Target, a lipid/polyisoprenoid-binding YceI-like domain-containing protein from Bacteroidota: MKKSLLSISVMAIAAVSCQQAPEAAKAETTEKQEAASVAGATEYTIDITNSTVGWIGTKPVGKHNGDFKLSGGSISVDGGAVKGGNFVIDINSIKDHDLTDAESNGKLVGHLKSPDFFDAAQFPTAKFEITAVEALQNDTTGTHKISGNLTLKDSTKNVTFPAKITVTDNDVKAVANFNIDRTHWGLKYRNDQSLGDKFIHPEVNISLNIEAKK

Starting design, a 93-residue minibinder: MSLSIAEVRAGLERIFGKPVEEVSKRELLELADELAPDHAERYRRTFRSALERAEAGDLDDEDFVLDILGYFANPMEDPEARENFERALRAAQ

Co-folded model of the target and the binder:
Amino acid sequence: MKKSLLSISVMAIAAVSCQQAPEAAKAETTEKQEAASVAGATEYTIDITNSTVGWIGTKPVGKHNGDFKLSGGSISVDGGAVKGGNFVIDINSIKDHDLTDAESNGKLVGHLKSPDFFDAAQFPTAKFEITAVEALQNDTTGTHKISGNLTLKDSTKNVTFPAKITVTDNDVKAVANFNIDRTHWGLKYRNDQSLGDKFIHPEVNISLNIEAKK
Amino acid sequence: MSLSIAEVRAGLERIFGKPVEEVSKRELLELADELAPDHAERYRRTFRSALERAEAGDLDDEDFVLDILGYFANPMEDPEARENFERALRAAQ
């Protein structure tokens, strides 16, 4: 018996929108390296009020962005050039900016602090320690190439990325934008491509806005 | 040498002889302690966190199972944990 009841579907073709990490230099990631020597350098203290570490995480259909505050550190300068430095990231300061609903915001921030991500109860800080600074000439991506040991949770890896660094008698300012692979530090929640729209991309965009004062 | 979510599901279901959805939290934690003893505290904290999210309504049943499978997949990069998993699979024959 062929009774084709209505099969008129008004299908709005939904535009498939794939979110990806911002286009930025991919940080070369290697094993931990020896810290840069800072003998004889002048210390500039990290300005924790005016320094931030921004992040963007993505899924095929969505993204979130926010930042962290620093809790301390220094940049070492000799002869007007950055020789080394370190800073401490306060994991418990993590914020999300795109979720304006307070309940949704709190749920995401709480999950990011959980054992699935940063595990802030066990690892309340992350650290960055400069291992090498190379001046760049005629490069639009930055004035310097920075290598440093990034410690997240219980893992340390060396990352290399371009930065724009300005040194004055009173201040150091460093700005960088680059992508890292979170799985190098064991942040593997939902890192399986077979999850489809629930897959969380391993690539994370990082924005450094670091200021330090004499 | 990581395992996929599908491989972990198949392995757990063979070990327990039932769907992962029917395996209790106690059974899962006991297996996790056996497979990856160096990760036991992380497993306990991770499972507790997932249960709290589920109880708050922040994690539906399908997502809870996916999270559990992921928690088992992550340690399988450790050769000792991977070997223990394979041993458990053989014992389930």

The target site consists mostly of loops and is rich in charge. Lys107, Lys188, Arg190 and Lys198 are basic; Asp116, Asp119 and Asp192 are acidic; His111, Pro115, Tyr189 and Leu195 offer packing surfaces. Here, residues numbered above 100 belong to the target, and the rest to the binder.

All structures and binding effects described here are computed predictions, not measurements. Each variant is built from and compared with the parent sequence, meaning the best design so far.

Problem: What happens with D63S and D67N, both in helix 4?

Solution: A large loss is predicted, and the parent sequence stays. Asp63 forms salt bridges with target Arg190 and Lys198, while Asp67 pairs with Arg190 and hydrogen-bonds to Tyr189. The neutralized variant cannot be placed reliably, suggesting that this basic patch needs acidic partners.

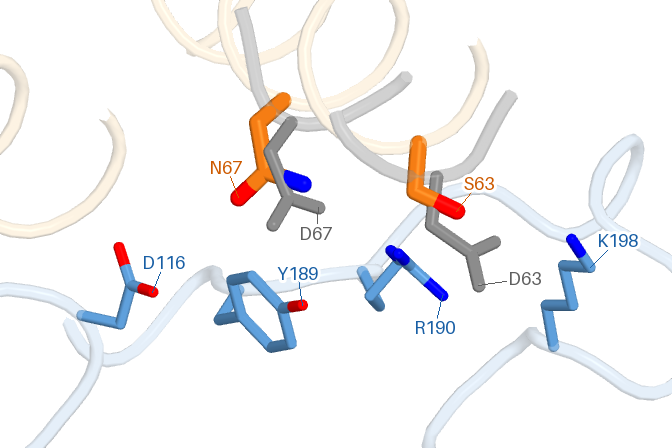
D63S and D67N overlaid on the parent pose, with old side chains gray, new ones orange, and target Asp116, Tyr189, Arg190 and Lys198 blue. In every panel, a dashed line is a polar contact in that particular model; the text goes by what most predictions agree on, which may be fewer bonds.

Problem: How does a variant with M1E, I5A, D67E and E77K fare?

Solution: It is predicted to bind far more weakly, with no dependable binding mode. Met1 has no lasting contact, but Ala5 shortens a side chain resting on target Asp192, and Glu67 lengthens the acid facing Arg190. Lys77 turns a salt bridge with Lys188 into a likely repulsion. Any of these could contribute.

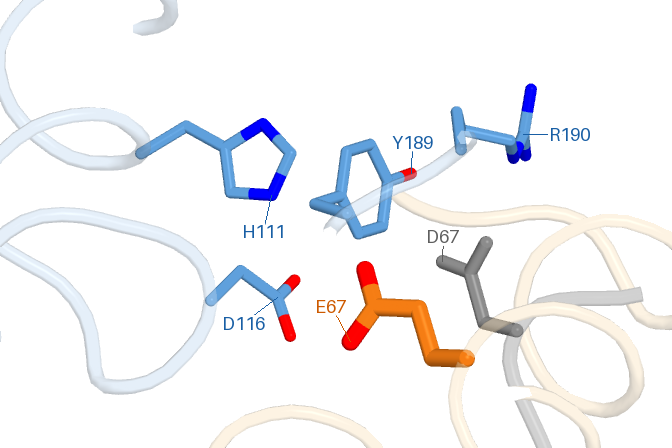
D67E overlaid on the parent pose, beside target His111, Asp116, Tyr189 and Arg190.

Problem: What follows from E62P, D63P, Y71G and E77D?

Solution: Expect a much weaker binder, with an uncertain position. Adjacent prolines and a glycine probably destabilize helix 4. The replacements also remove Asp63's charge and the Tyr71 side chain that hydrogen-bonds to target Asp116.

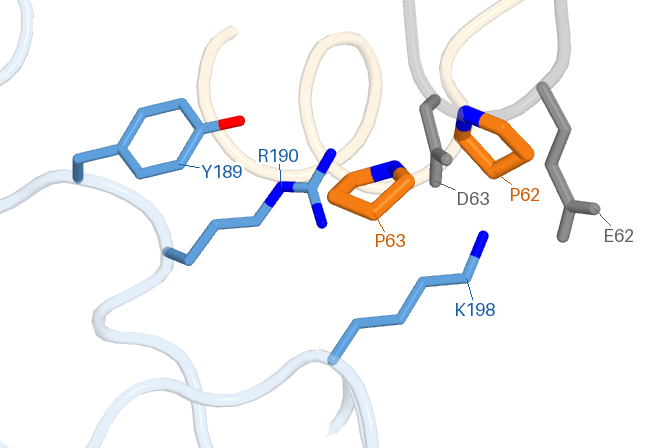
E62P and D63P overlaid on the parent pose, near target Tyr189, Arg190 and Lys198.

Problem: What do L31F and S49Y do?

Solution: Predicted binding is essentially unchanged, so neither is kept. In helix 3, Tyr49 extends serine's contact with target Pro115 to His111, Ser114 and Asp116. Meanwhile, binder Arg53 trades its Asp116 salt bridge for a hydrogen bond to Tyr189, perhaps offsetting the added packing. Position 31 stays off the interface.

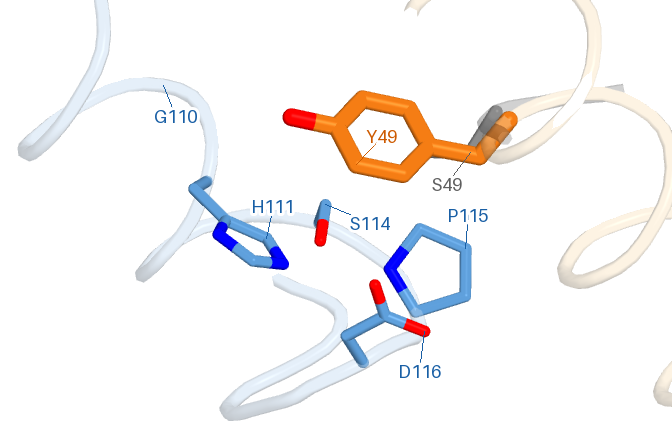
S49Y with target Gly110, His111, Ser114, Pro115 and Asp116.

Problem: How do L66S, Y71R and E77D affect binding?

Solution: They bring a large predicted loss and no convincing complex. Serine probably cannot reproduce Leu66's packing against target Leu195 and Lys198. Arg71 could in principle pair with Asp116, but it gives up the aromatic ring lying against that residue.

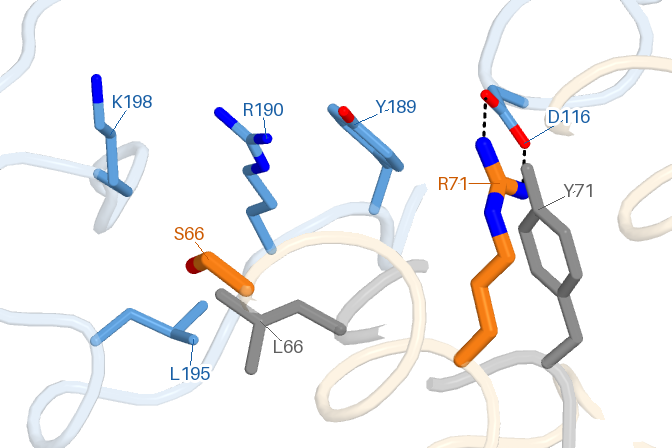
L66S and Y71R with target Asp116, Tyr189, Arg190, Leu195 and Lys198.

Problem: What is the effect of R45E, D67P and E77R?

Solution: Much weaker binding is predicted, and the variant has no reliable placement. Arg45 normally pairs with target Asp119, and Glu77 with Lys188, so both charge reversals plausibly cause repulsion. Pro67 removes a partner of Arg190 and may kink helix 4.

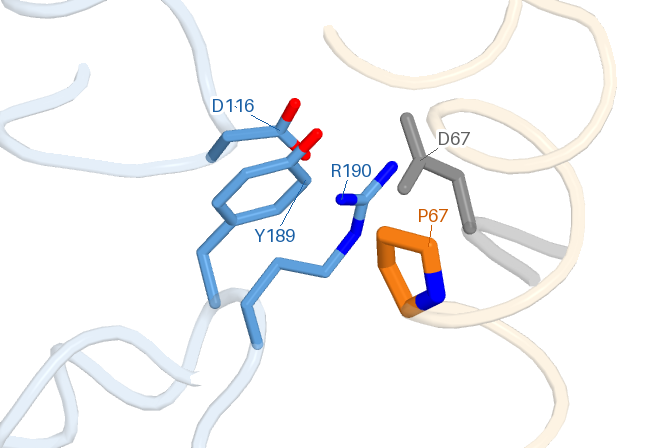
D67P overlaid on the parent pose, beside target Asp116, Tyr189 and Arg190.

Problem: How does the pair D58T and Y71F compare with the parent sequence?

Solution: The predicted loss is large, leaving the binding mode unresolved. Thr58 cannot keep its loop's salt bridge to target Lys107, and Phe71 lacks the hydroxyl that bonds to Asp116. One or both polar interactions appear important.

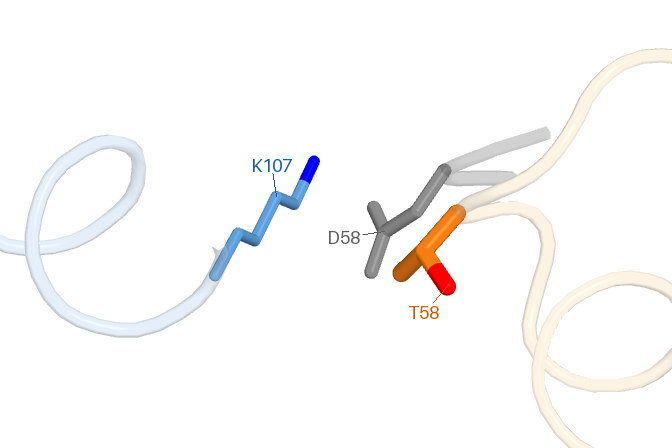
D58T beside target Lys107.

Problem: What results from T46M and L66I?

Solution: The variant is predicted to bind more tightly and becomes the parent sequence. Thr46 in helix 3 only grazes target Pro115 and Asp116, whereas the longer, nonpolar methionine settles against the proline ring. Ile66 retains contact with Leu195 and Lys198, and binder Asp63 gains a backbone hydrogen bond with Arg190. Closer packing may explain the gain, though neither replacement is tested alone.

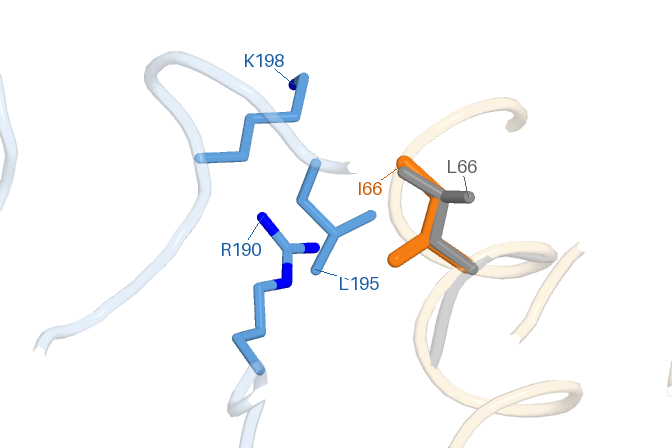
L66I with target Arg190, Leu195 and Lys198.

Problem: What happens with D63E, I66V and D67P?

Solution: This variant is expected to be a far weaker binder and finds no trustworthy position. Pro67 again removes the acid serving target Tyr189 and Arg190 and may distort the helix. The longer Glu63 and smaller Val66 could also fit less well around Lys198.

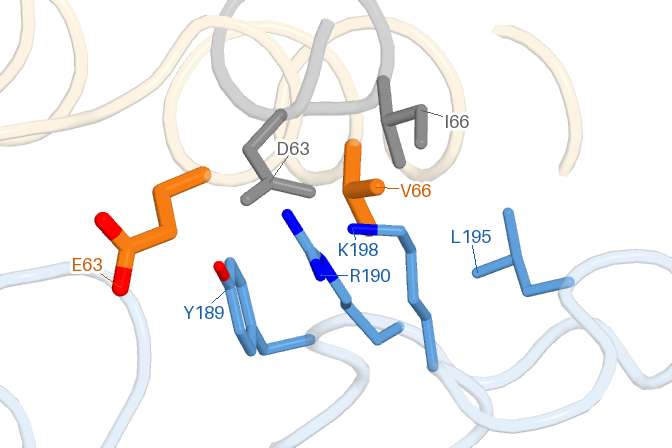
D63E and I66V overlaid on the parent pose, near target Tyr189, Arg190, Leu195 and Lys198.

Problem: How does a variant carrying L35F, R45K, L59V and E62F fare?

Solution: It suffers a large predicted loss that the contacts do not explain. Lys45 still engages target Pro115, Asp119 and Gln122, and Phe62 now lies against Lys198. Val59 gives up only a glancing contact with Arg190, while position 35 remains off the interface.

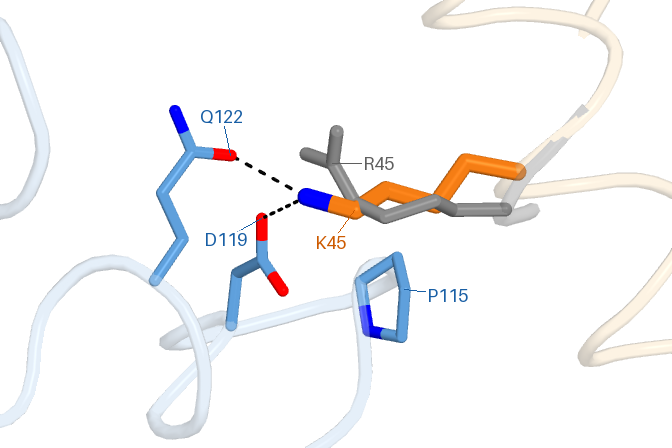
R45K with target Pro115, Asp119 and Gln122.

Problem: What do R45I and I66E change?

Solution: The variant is predicted to bind more weakly. Ile45 still touches target Pro115 but cannot pair with Asp119, which binder Arg42 takes up. Glu66 exchanges nonpolar packing for a salt bridge with Lys198. Binder Ile5 also loses Leu195, and Asp63 loses its backbone hydrogen bond and packing with Arg190. The new charge pairs apparently do not compensate.

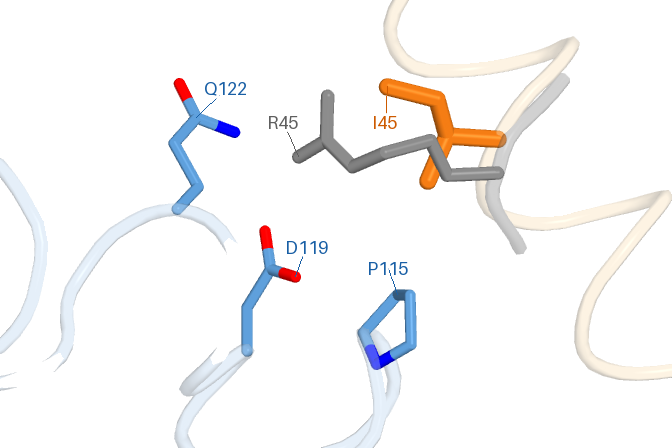
R45I with target Pro115, Asp119 and Gln122.

Problem: What follows from R45D with D67E?

Solution: Binding is predicted to fall sharply, with no well-defined complex. Asp45 would face the like charge of target Asp119, and Glu67's extra length may misplace its carboxylate relative to Tyr189 and Arg190.

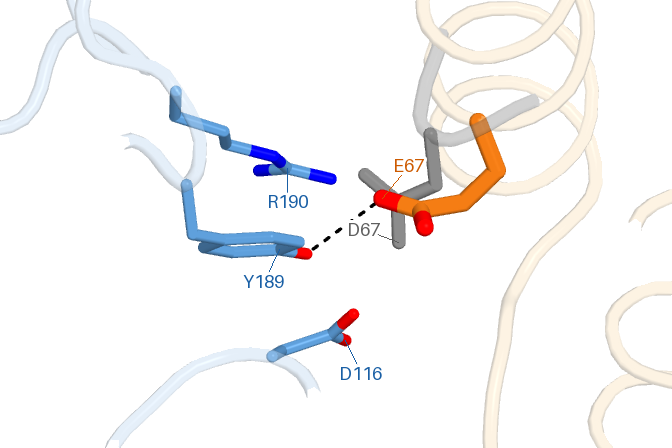
D67E with target Asp116, Tyr189 and Arg190.

Problem: What is the effect of R14A, P75A and E77D?

Solution: A predicted gain makes this the parent sequence. Asp77 keeps glutamate's salt bridge with target Lys188, and positions 14 and 75 make no lasting target contact, so the contacts offer no clear explanation. Replacing proline with alanine may steady helix 4. The earlier losses involving E77D probably arise from the accompanying replacements.

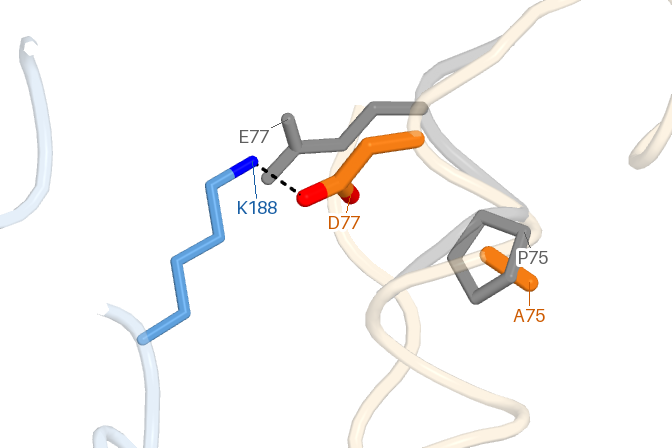
E77D and P75A with target Lys188.

Problem: How do I5Y, K25P, R42K and N74D affect binding?

Solution: This variant is expected to be a stronger binder, and all four replacements carry forward. Tyr5 in helix 1 retains isoleucine's contacts with target Asp192 and Leu195 and adds a hydrogen bond to the Arg190 backbone. Asp74 turns simple contact with Lys188 into a salt bridge. Lys42 gives up arginine's pairing with Asp154 but also its closeness to the like-charged Lys153, while Pro25 is off the interface. The new polar interactions are plausible, unseparated causes.

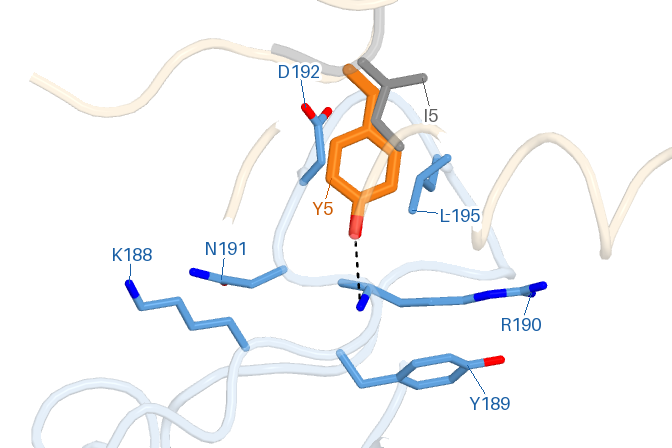
I5Y with target Lys188, Tyr189, Arg190, Asn191, Asp192 and Leu195.

Problem: What results from D58E and D74G?

Solution: A loss is predicted, so the parent sequence stands. Glu58 still touches target Lys107 but no longer forms the salt bridge, suggesting that reach matters as well as charge. Gly74 abandons the pairing with Lys188.

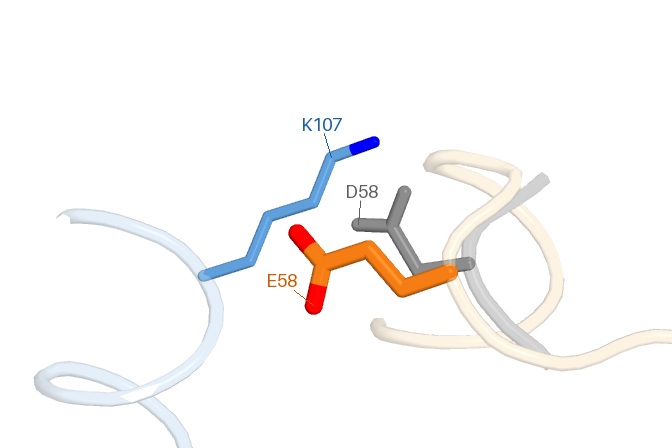
D58E beside target Lys107.

Problem: What happens with R45E, M46L, R53V and I66L?

Solution: The variant is predicted to bind far more weakly. Glu45 loses arginine's contacts with target Pro115, Asp119 and Gln122, and Val53 loses those with His111 and Asp116. Both leucines preserve their predecessors' packing, so removing the arginines is the likelier cause.

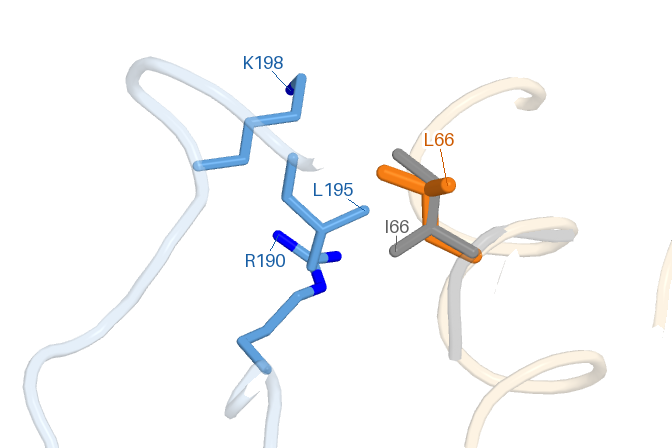
I66L with target Arg190, Leu195 and Lys198.

The best design combines I5Y, R14A, K25P, R42K, T46M, L66I, N74D, P75A and E77D. It is predicted to bind far more tightly than the starting design, through a confidently modelled interface.

Final design: MSLSYAEVRAGLEAIFGKPVEEVSPRELLELADELAPDHAEKYRRMFRSALERAEAGDLDDEDFVIDILGYFADAMDDPEARENFERALRAAQ

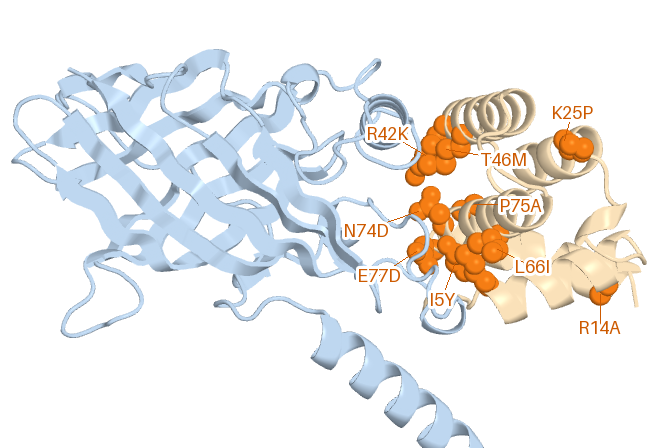
The final complex, with the target pale blue, the binder pale orange, and side chains that differ from the start as orange spheres.

The predictions favor a binder that matches each charged patch of this target. Short acids face its bases: Asp58 meets Lys107, Asp63 and Asp67 meet the Arg190 region, and Asp74 and Asp77 meet Lys188. From helix 3, Arg45 and Arg53 reach target Asp119 and Asp116. Nonpolar side chains at binder positions 46 and 66 cover Pro115 and Leu195, while tyrosines at 5 and 71 combine packing with hydrogen bonding.

The predictions argue against reversing or removing these charges, lengthening the acids at 58, 63 or 67, making position 66 polar, replacing Tyr71, or putting proline or glycine into helix 4. Because every variant combines replacements, these preferences are firmer as a pattern than at any single position.